Substitutions in a minibinder against a DUF2283 domain-containing protein

The target was a bacterial DUF2283 domain-containing protein.

Target sequence: MKIEYDKEVDALYIRIQEKKVSQTKEVVEGINLDIDKDGKIIGLEIIGAAERYSLKDIFNISTENLVLEKTPSKP

Starting binder sequence: GRRIYLPRAFAYYLRRLAESGPERDPKALDYLERFARRGVLEEAAPEAREIFEERARERGIDPSLFDELLEEVRRLAQ

The two are predicted to dock like this:
Amino acid sequence: MKIEYDKEVDALYIRIQEKKVSQTKEVVEGINLDIDKDGKIIGLEIIGAAERYSLKDIFNISTENLVLEKTPSKP
Amino acid sequence: GRRIYLPRAFAYYLRRLAESGPERDPKALDYLERFARRGVLEEAAPEAREIFEERARERGIDPSLFDELLEEVRRLAQ
């Protein structure tokens, strides 16, 4: 996952996958979802991001409940 | 994507400027000046015009204001 911020236009982009955009759906003005040909989300665009949100909170990323490792643990 | 979304951001701030003017929305003007200084106005303008005109019609704003507003942004950024 890649988070990009363009301070010159106050545009935030959260990219989930690297794919060609097939369709863009506007959620509300200034907030757009990019969608691939299979209907899966490529990313989220937020224009006016610093006016809407605290960027410090957005960039404070943590992961919880990851079940990617096969750890032998006691039930 | 920055290149893909430059026209969307440009049209967004132009719409705000058209509705409120620079005195009521100084942030929209500030971001538009950054566009001008970055040198990407002409790259963004064709697609931004289409987006702005569609939004203007939906909101009862004169769609032809795009060119006047663009020229104003150029003047403010020198």
């Amino acid at each position: 996952m890649k988070i990009e911020y363009d301070k010159e236009v106050d545009a935030l982009y959260i990219r989930i996958q690297e794919k060609k955009v097939s369709q863009t759906k506007e959620v509300v003005e200034g907030i757009n979802l990019d969608i691939d040909k299979d209907g899966k989300i490529i990313g989220l665009e937020i224009i006016g991001a610093a006016e809407r949100y605290s960027l410090k909170d957005i960039f404070n990323i943590s992961t919880e409940n990851l079940v990617l490792e096969k750890t032998p643990s006691k039930p | 994507g920055r290149r893909i979304y430059l026209p969307r951001a440009f049209a967004y701030y132009l719409r705000r400027l058209a509705e409120s003017g620079p005195e009521r929305d100084p942030k929209a003007l500030d971001y538009l000046e950054r566009f001008a200084r970055r040198g990407v106005l002409e790259e963004a303008a064709p697609e931004a015009r289409e987006i702005f005109e569609e939004r203007a019609r939906e909101r009862g704003i004169d769609p032809s204001l795009f060119d006047e507003l663009l020229e104003e942004v150029r003047r403010l950024a020198q």

All structures and binding outcomes here were computed, and none was measured.

1. The first round combined Y5R and Y13F. The binder's loop residue Y5 had rested against target E45, while Y13, in helix 1, touched target V9 and I47 and hydrogen-bonded to the backbone of V9 and G48. For predicted binding, the pair was detrimental. R5 formed salt bridges with target D34 and E45, and F13 kept the packing, so losing the hydroxyl's hydrogen bonds may have outweighed the new charge pairing.

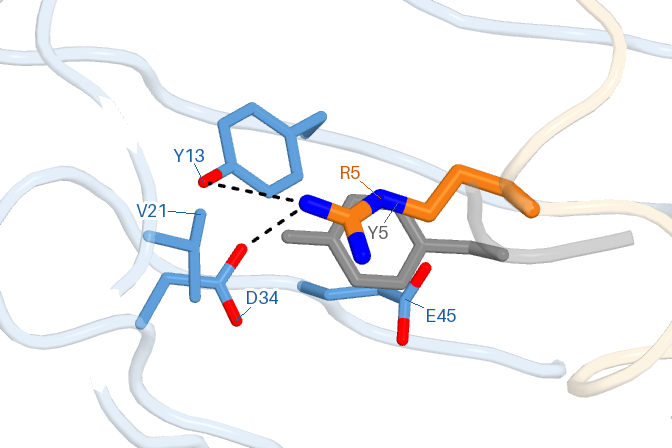
Y5R near target D34 and E45, with the old side chain gray, the new one orange and target residues blue. The close-ups each come from a single predicted structure, whose polar contacts are dashed; some don't hold up in repeat predictions, and the text doesn't count them.

2. The binder was changed by R38Y in helix 2 and R55N in helix 3. R38 had formed salt bridges with target D6 and E8, and R55 with target E26. Predicted binding was impaired. Y38 hydrogen-bonded to E8 and N55 only grazed E26, suggesting that neutral groups served at least one of these acidic sites less well.

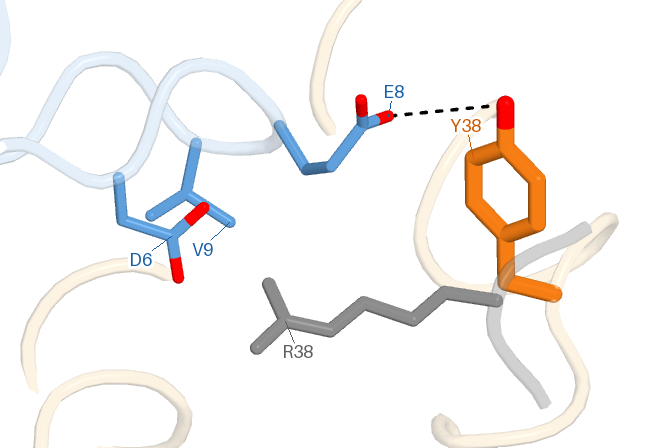
R38Y beside target D6, E8 and V9.

3. R16L and R38E replaced binder arginines paired with target E51 and with target D6 and E8, respectively. The computed verdict was much worse binding. No reliable pose emerged, though repulsion between E38 and the target's carboxylates was a plausible contributor.

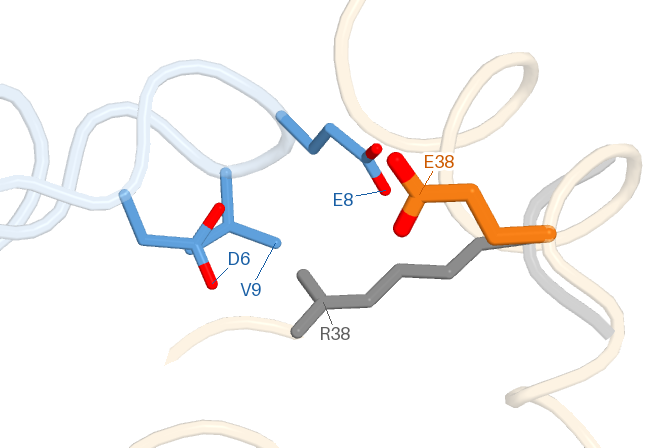
R38E laid onto the earlier design's pose, near target D6, E8 and V9.

4. Y12M and R16N altered helix 1, where Y12 had lain against target E29, G30 and I47 and hydrogen-bonded to R52, and binder R16 had paired with target E51. With these substitutions, modelled binding got worse. The variant could not be placed confidently, so its contacts offered no explanation.

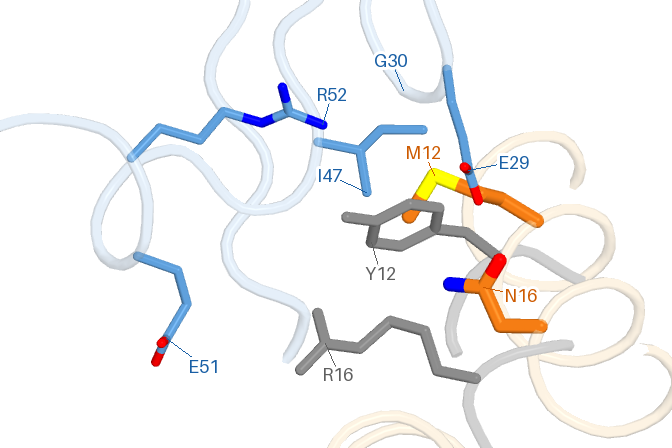
Y12M and R16N with target E29, G30, I47, E51 and R52.

5. R15K and F35V changed a helix 1 arginine paired with target E29 and a helix 2 ring resting on target V9. For this variant, predicted affinity held steady, and the starting design was retained. K15 kept the salt bridge, while V35 scarcely reached V9. A new hydrogen bond from binder Y31 to target D10 may have offset the lost packing.

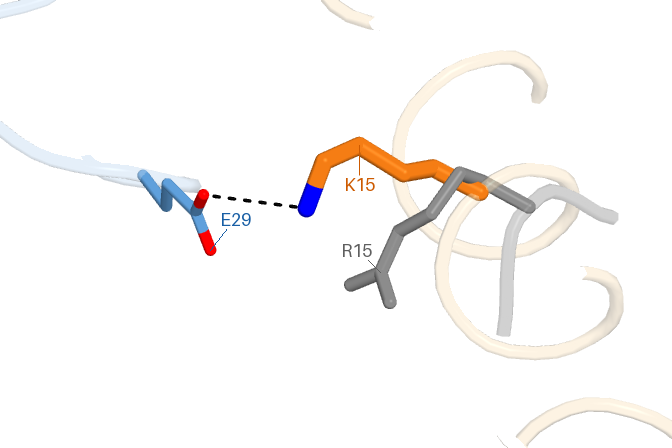
R15K beside target E29.

6. A9Y and R16H came next in helix 1. A9 had touched target V9 and I47, and R16 had bridged to target E51. The predicted binding outlook was negative. Y9 kept the packing and hydrogen-bonded to the V9 backbone, but H16 had no stable partner, and binder R8 lost its polar links to target T24 and D34. Either added bulk or lost charge could have been responsible.

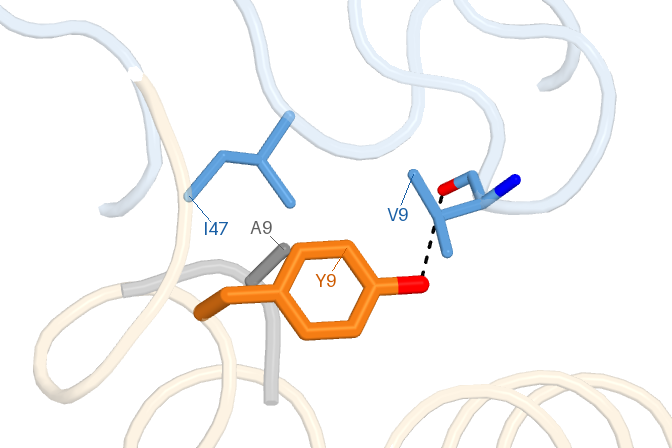
A9Y beside target V9 and I47.

7. A9V was paired with Y31R. Binder A9 had sat against target V9 and I47, and Y31, in helix 2, against target E8, V9 and D10. As far as predicted binding went, the pair was beneficial, and it was carried forward. The valine kept alanine's partners. R31 formed a salt bridge with target D10 and hydrogen bonds to the backbone of K7 and E8, while binder R34 lost its bond to K7. Fuller nonpolar packing and a cation beside an acidic loop may both have helped.

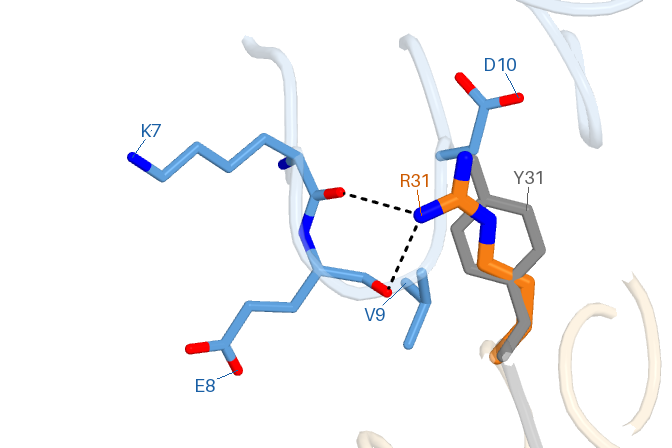
Y31R with target K7, E8, V9 and D10.

8. The binder next received R3G and R15K. R3, in the N-terminal loop, had no lasting target contact, whereas R15 lay against target E29 in a salt bridge. What followed was a predicted enhancement, making this the best design so far. G3 lightly brushed target E4, Y13, R15, D34 and E45, K15 kept the bridge, and binder R2 gained contacts with target V21 and T24. Glycine may have let the loop settle closer, although its effect was not isolated.

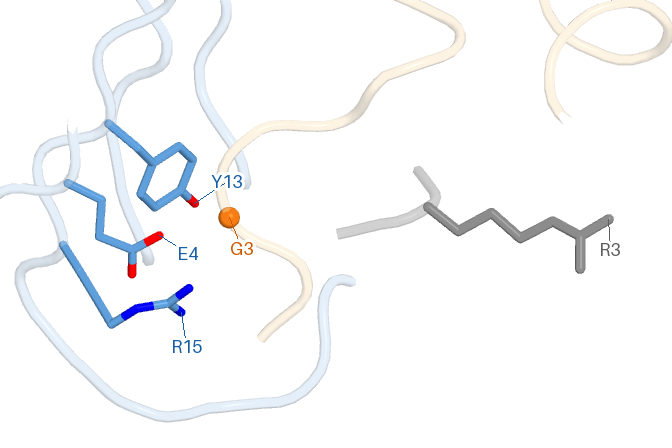
R3G near target E4, Y13 and R15, with the old binder laid onto the new pose.

9. I4M and Y12F replaced a loop isoleucine nestled against target E4, Y5, D6 and A11, and the tyrosine bonded to target R52. The verdict on modelled binding was that it worsened. M4 retained only D6 and A11, F12 kept its packing without the hydrogen bond, and binder R2 left target V21 and T24. Isoleucine's shape, tyrosine's hydroxyl or both probably mattered.

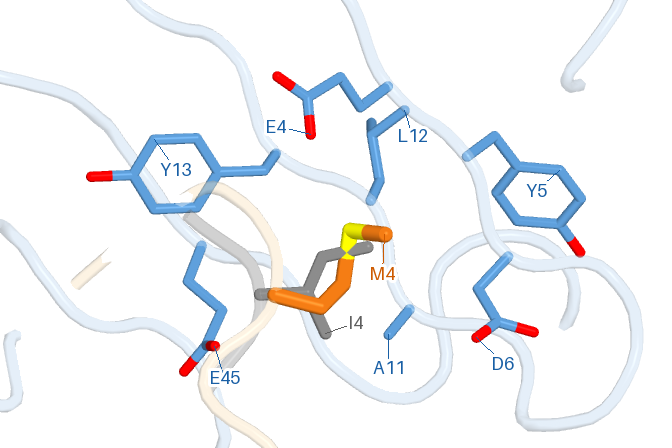
I4M among target E4, Y5, D6 and A11.

10. K15T and R55L removed binder charges paired with target E29 and E26, respectively. Here predicted binding stayed about where it was, and neither was kept. T15 made no steady contact and L55 hardly reached E26, but binder R59 gained a salt bridge to E26, perhaps compensating.

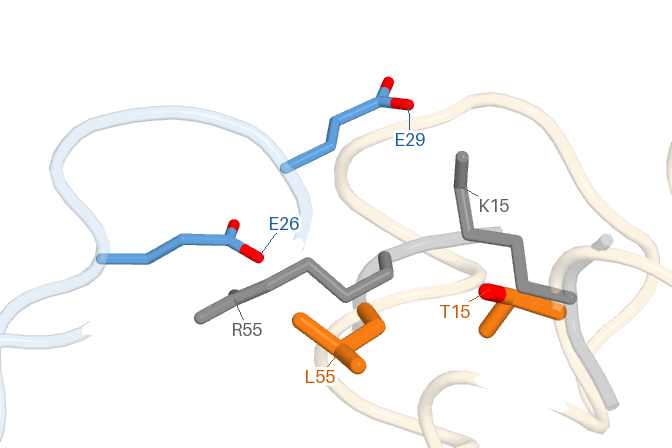
R55L and K15T near target E26 and E29.

11. E19Y and R55H replaced a helix 1 glutamate lying near the like-charged target E29, and the arginine paired with target E26. The variant's computed affinity held steady, leaving the best design so far unchanged. Y19 found no regular partner, and H55 hydrogen-bonded to E29. That bond and reduced repulsion may have balanced the lost bridge.

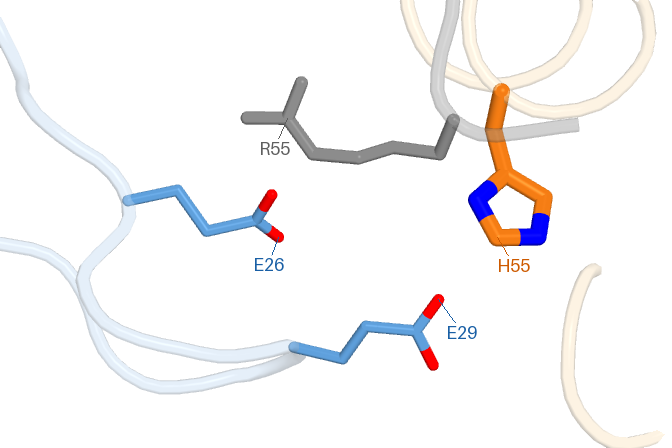
R55H near target E26 and E29.

12. E19K and R59K both lay near target E29, which binder E19 had approached and R59, in helix 3, had engaged in a salt bridge. The predicted outlook was neutral, and the pair was not adopted. Both lysines bridged to E29, suggesting that extra positive charge there added little.

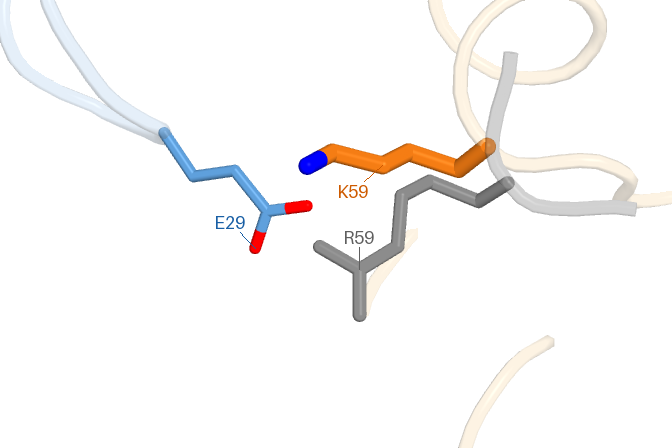
R59K beside target E29.

13. G3F and R38N changed the glycine that skimmed the target's strands and the arginine paired with target D6 and E8. For predicted binding, they were strongly detrimental. F3 made no lasting contact, N38 only grazed E8, and binder R2 lost target V21 and T24. A disturbed loop and the missing charge probably outweighed a new bridge from binder R34 to target E8.

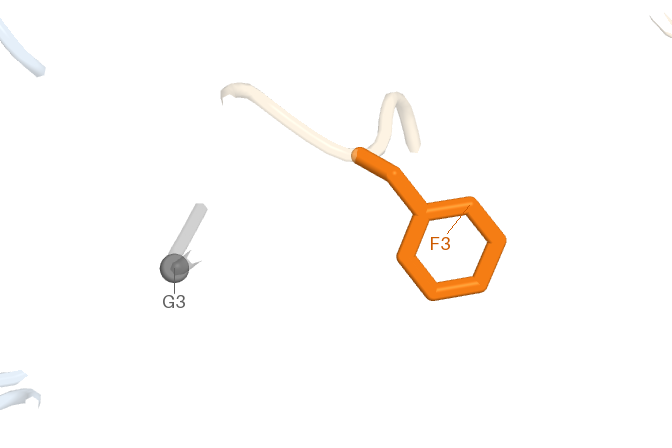
G3F, with the old binder laid onto the new pose and no target residue close enough to draw.

14. The binder was altered by V9A and R55I. Its V9 had touched target V9 and I47, and its R55 target E26. The computed result was impaired binding. A9 reached only I47, and I55 had no steady partner. Because other rounds had tolerated the loss of R55, reduced packing at position 9 seemed the likelier cause.

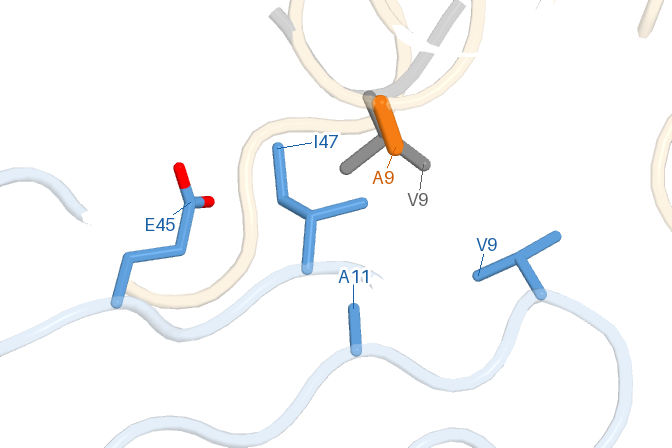
Binder V9A with target V9, A11, E45 and I47.

15. Y5N and Y13V replaced two binder tyrosines. Y5 had bonded through its backbone to target E45, while Y13 lay on target V9 and I47 and bonded to the V9 backbone. By the computed verdict, binding worsened greatly. N5 preserved the backbone bond, but V13 lost all steady contact, probably because valine was too short to stand in for the ring and its hydroxyl.

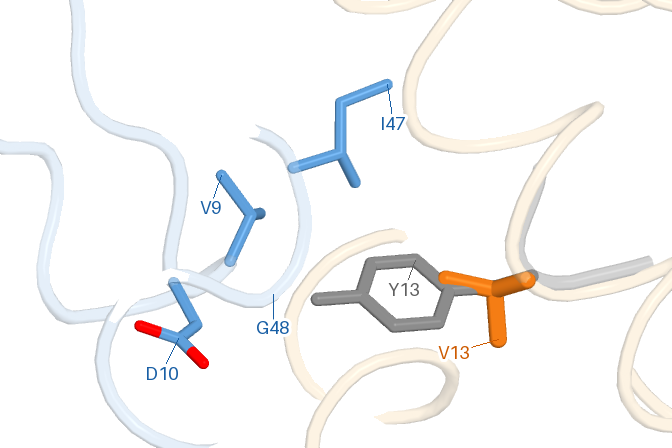
Y13V near target V9, D10, I47 and G48.

16. K15R and R38G changed binder residues that had bridged to target E29 and to target D6 and E8, respectively. With this pair, predicted binding got worse. R15 kept its bridge, whereas G38 had no stable contact. Binder R34 again paired with target E8, apparently an inadequate replacement for R38.

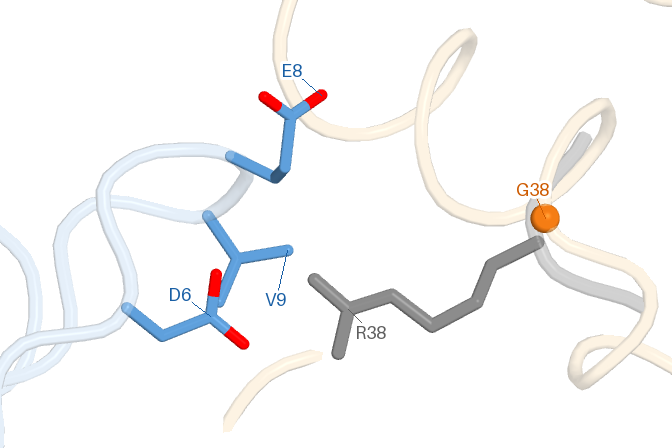
R38G near target D6, E8 and V9.

17. I4L and Y12W revisited the isoleucine lying on target E4, Y5, D6 and A11 and the tyrosine bonded to target R52. The variant's modelled affinity declined. L4 traded target E4 and Y5 for L12 and Y13, W12 kept its packing but lacked the R52 bond, and binder R2 lost target V21 and T24. As in round 9, similar hydrophobic character seemed insufficient.

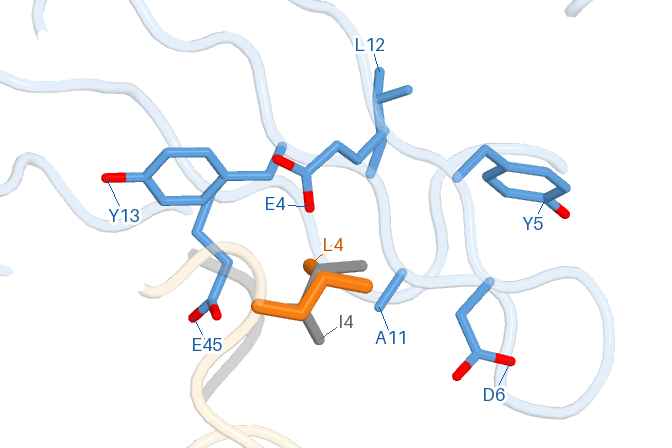
I4L among target E4, Y5, D6, A11, L12 and Y13.

18. G3V was combined with R8Q. Binder G3 had brushed the target's strands, and R8, in helix 1, had bridged to target D34 and E45, hydrogen-bonded to T24 and touched N32. The predicted outlook was strongly negative. V3 and Q8 made only glancing contacts, and binder R2 again left target V21 and T24. Lost charge pairing and a less accommodating loop were both plausible causes.

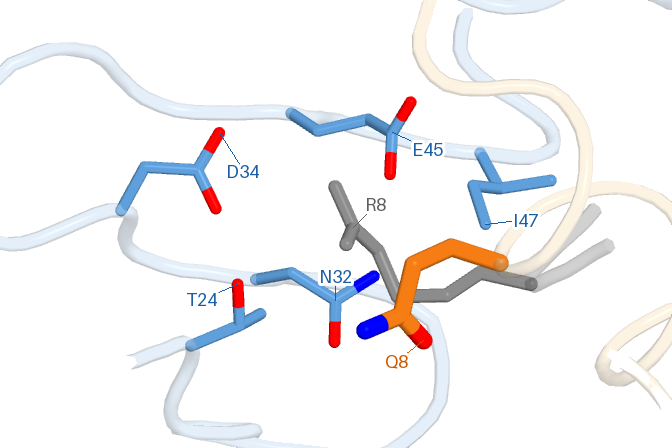
R8Q with target T24, N32, D34, E45 and I47.

19. I4K and Y12N put a lysine where binder I4 had met target E4, Y5, D6 and A11, and an asparagine where binder Y12 had met target E29, G30, I47 and R52. For computed binding, they were highly detrimental. K4 had no stable partner, N12 bonded to E29 and touched I47, and the binder shifted its pose. The lost nonpolar surfaces had probably helped to hold it in place.

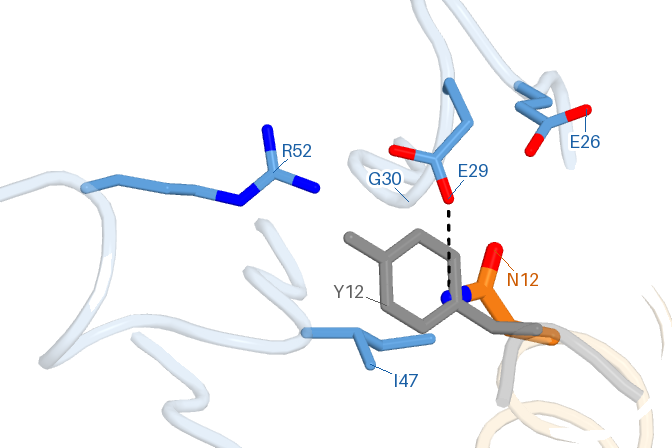
Y12N near target E26, E29, G30, I47 and R52.

The best design overall came from round 8 and carried R3G, A9V, R15K and Y31R. It was predicted to bind far better than the starting design, with a confidently modelled interface.

Final binder sequence: GRGIYLPRVFAYYLKRLAESGPERDPKALDRLERFARRGVLEEAAPEAREIFEERARERGIDPSLFDELLEEVRRLAQ

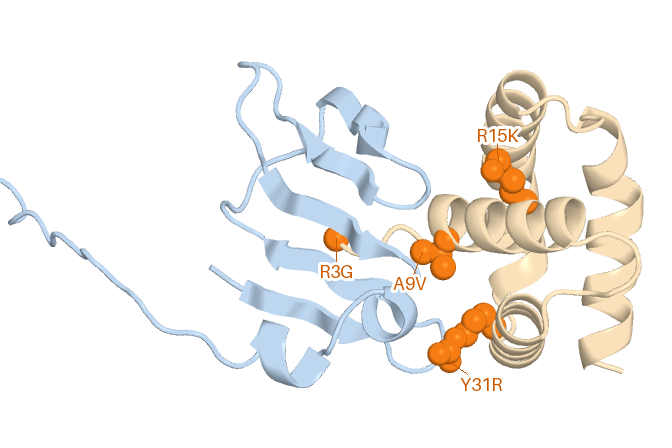
The final complex, with the target pale blue, the binder pale orange and side chains that differ from the start as orange spheres.

The predictions favored a binder that covered target V9 and I47 with nonpolar surface and met the surrounding carboxylates with arginines, although paired substitutions left each position's role an inference. In helix 1, this meant valine at 9 and tyrosines at 12 and 13, whose rings packed while their hydroxyls could hydrogen-bond. Arginine was favored at binder position 8 for target D34 and E45, at 31 for target D10 and the adjoining backbone, and at 38 for target D6 and E8. Binder R16, facing target E51, was also retained. The N-terminal loop fared best with glycine at 3 and isoleucine at 4, where binder R2 could reach target V21 and T24.

Binder positions 15, 19, 35 and 55 tolerated some change, and 59 accepted lysine. The predictions disfavored designs that put bulk at position 3, reshaped or charged position 4, replaced either helix 1 tyrosine, or removed the positive charge at 8, 16 or 38.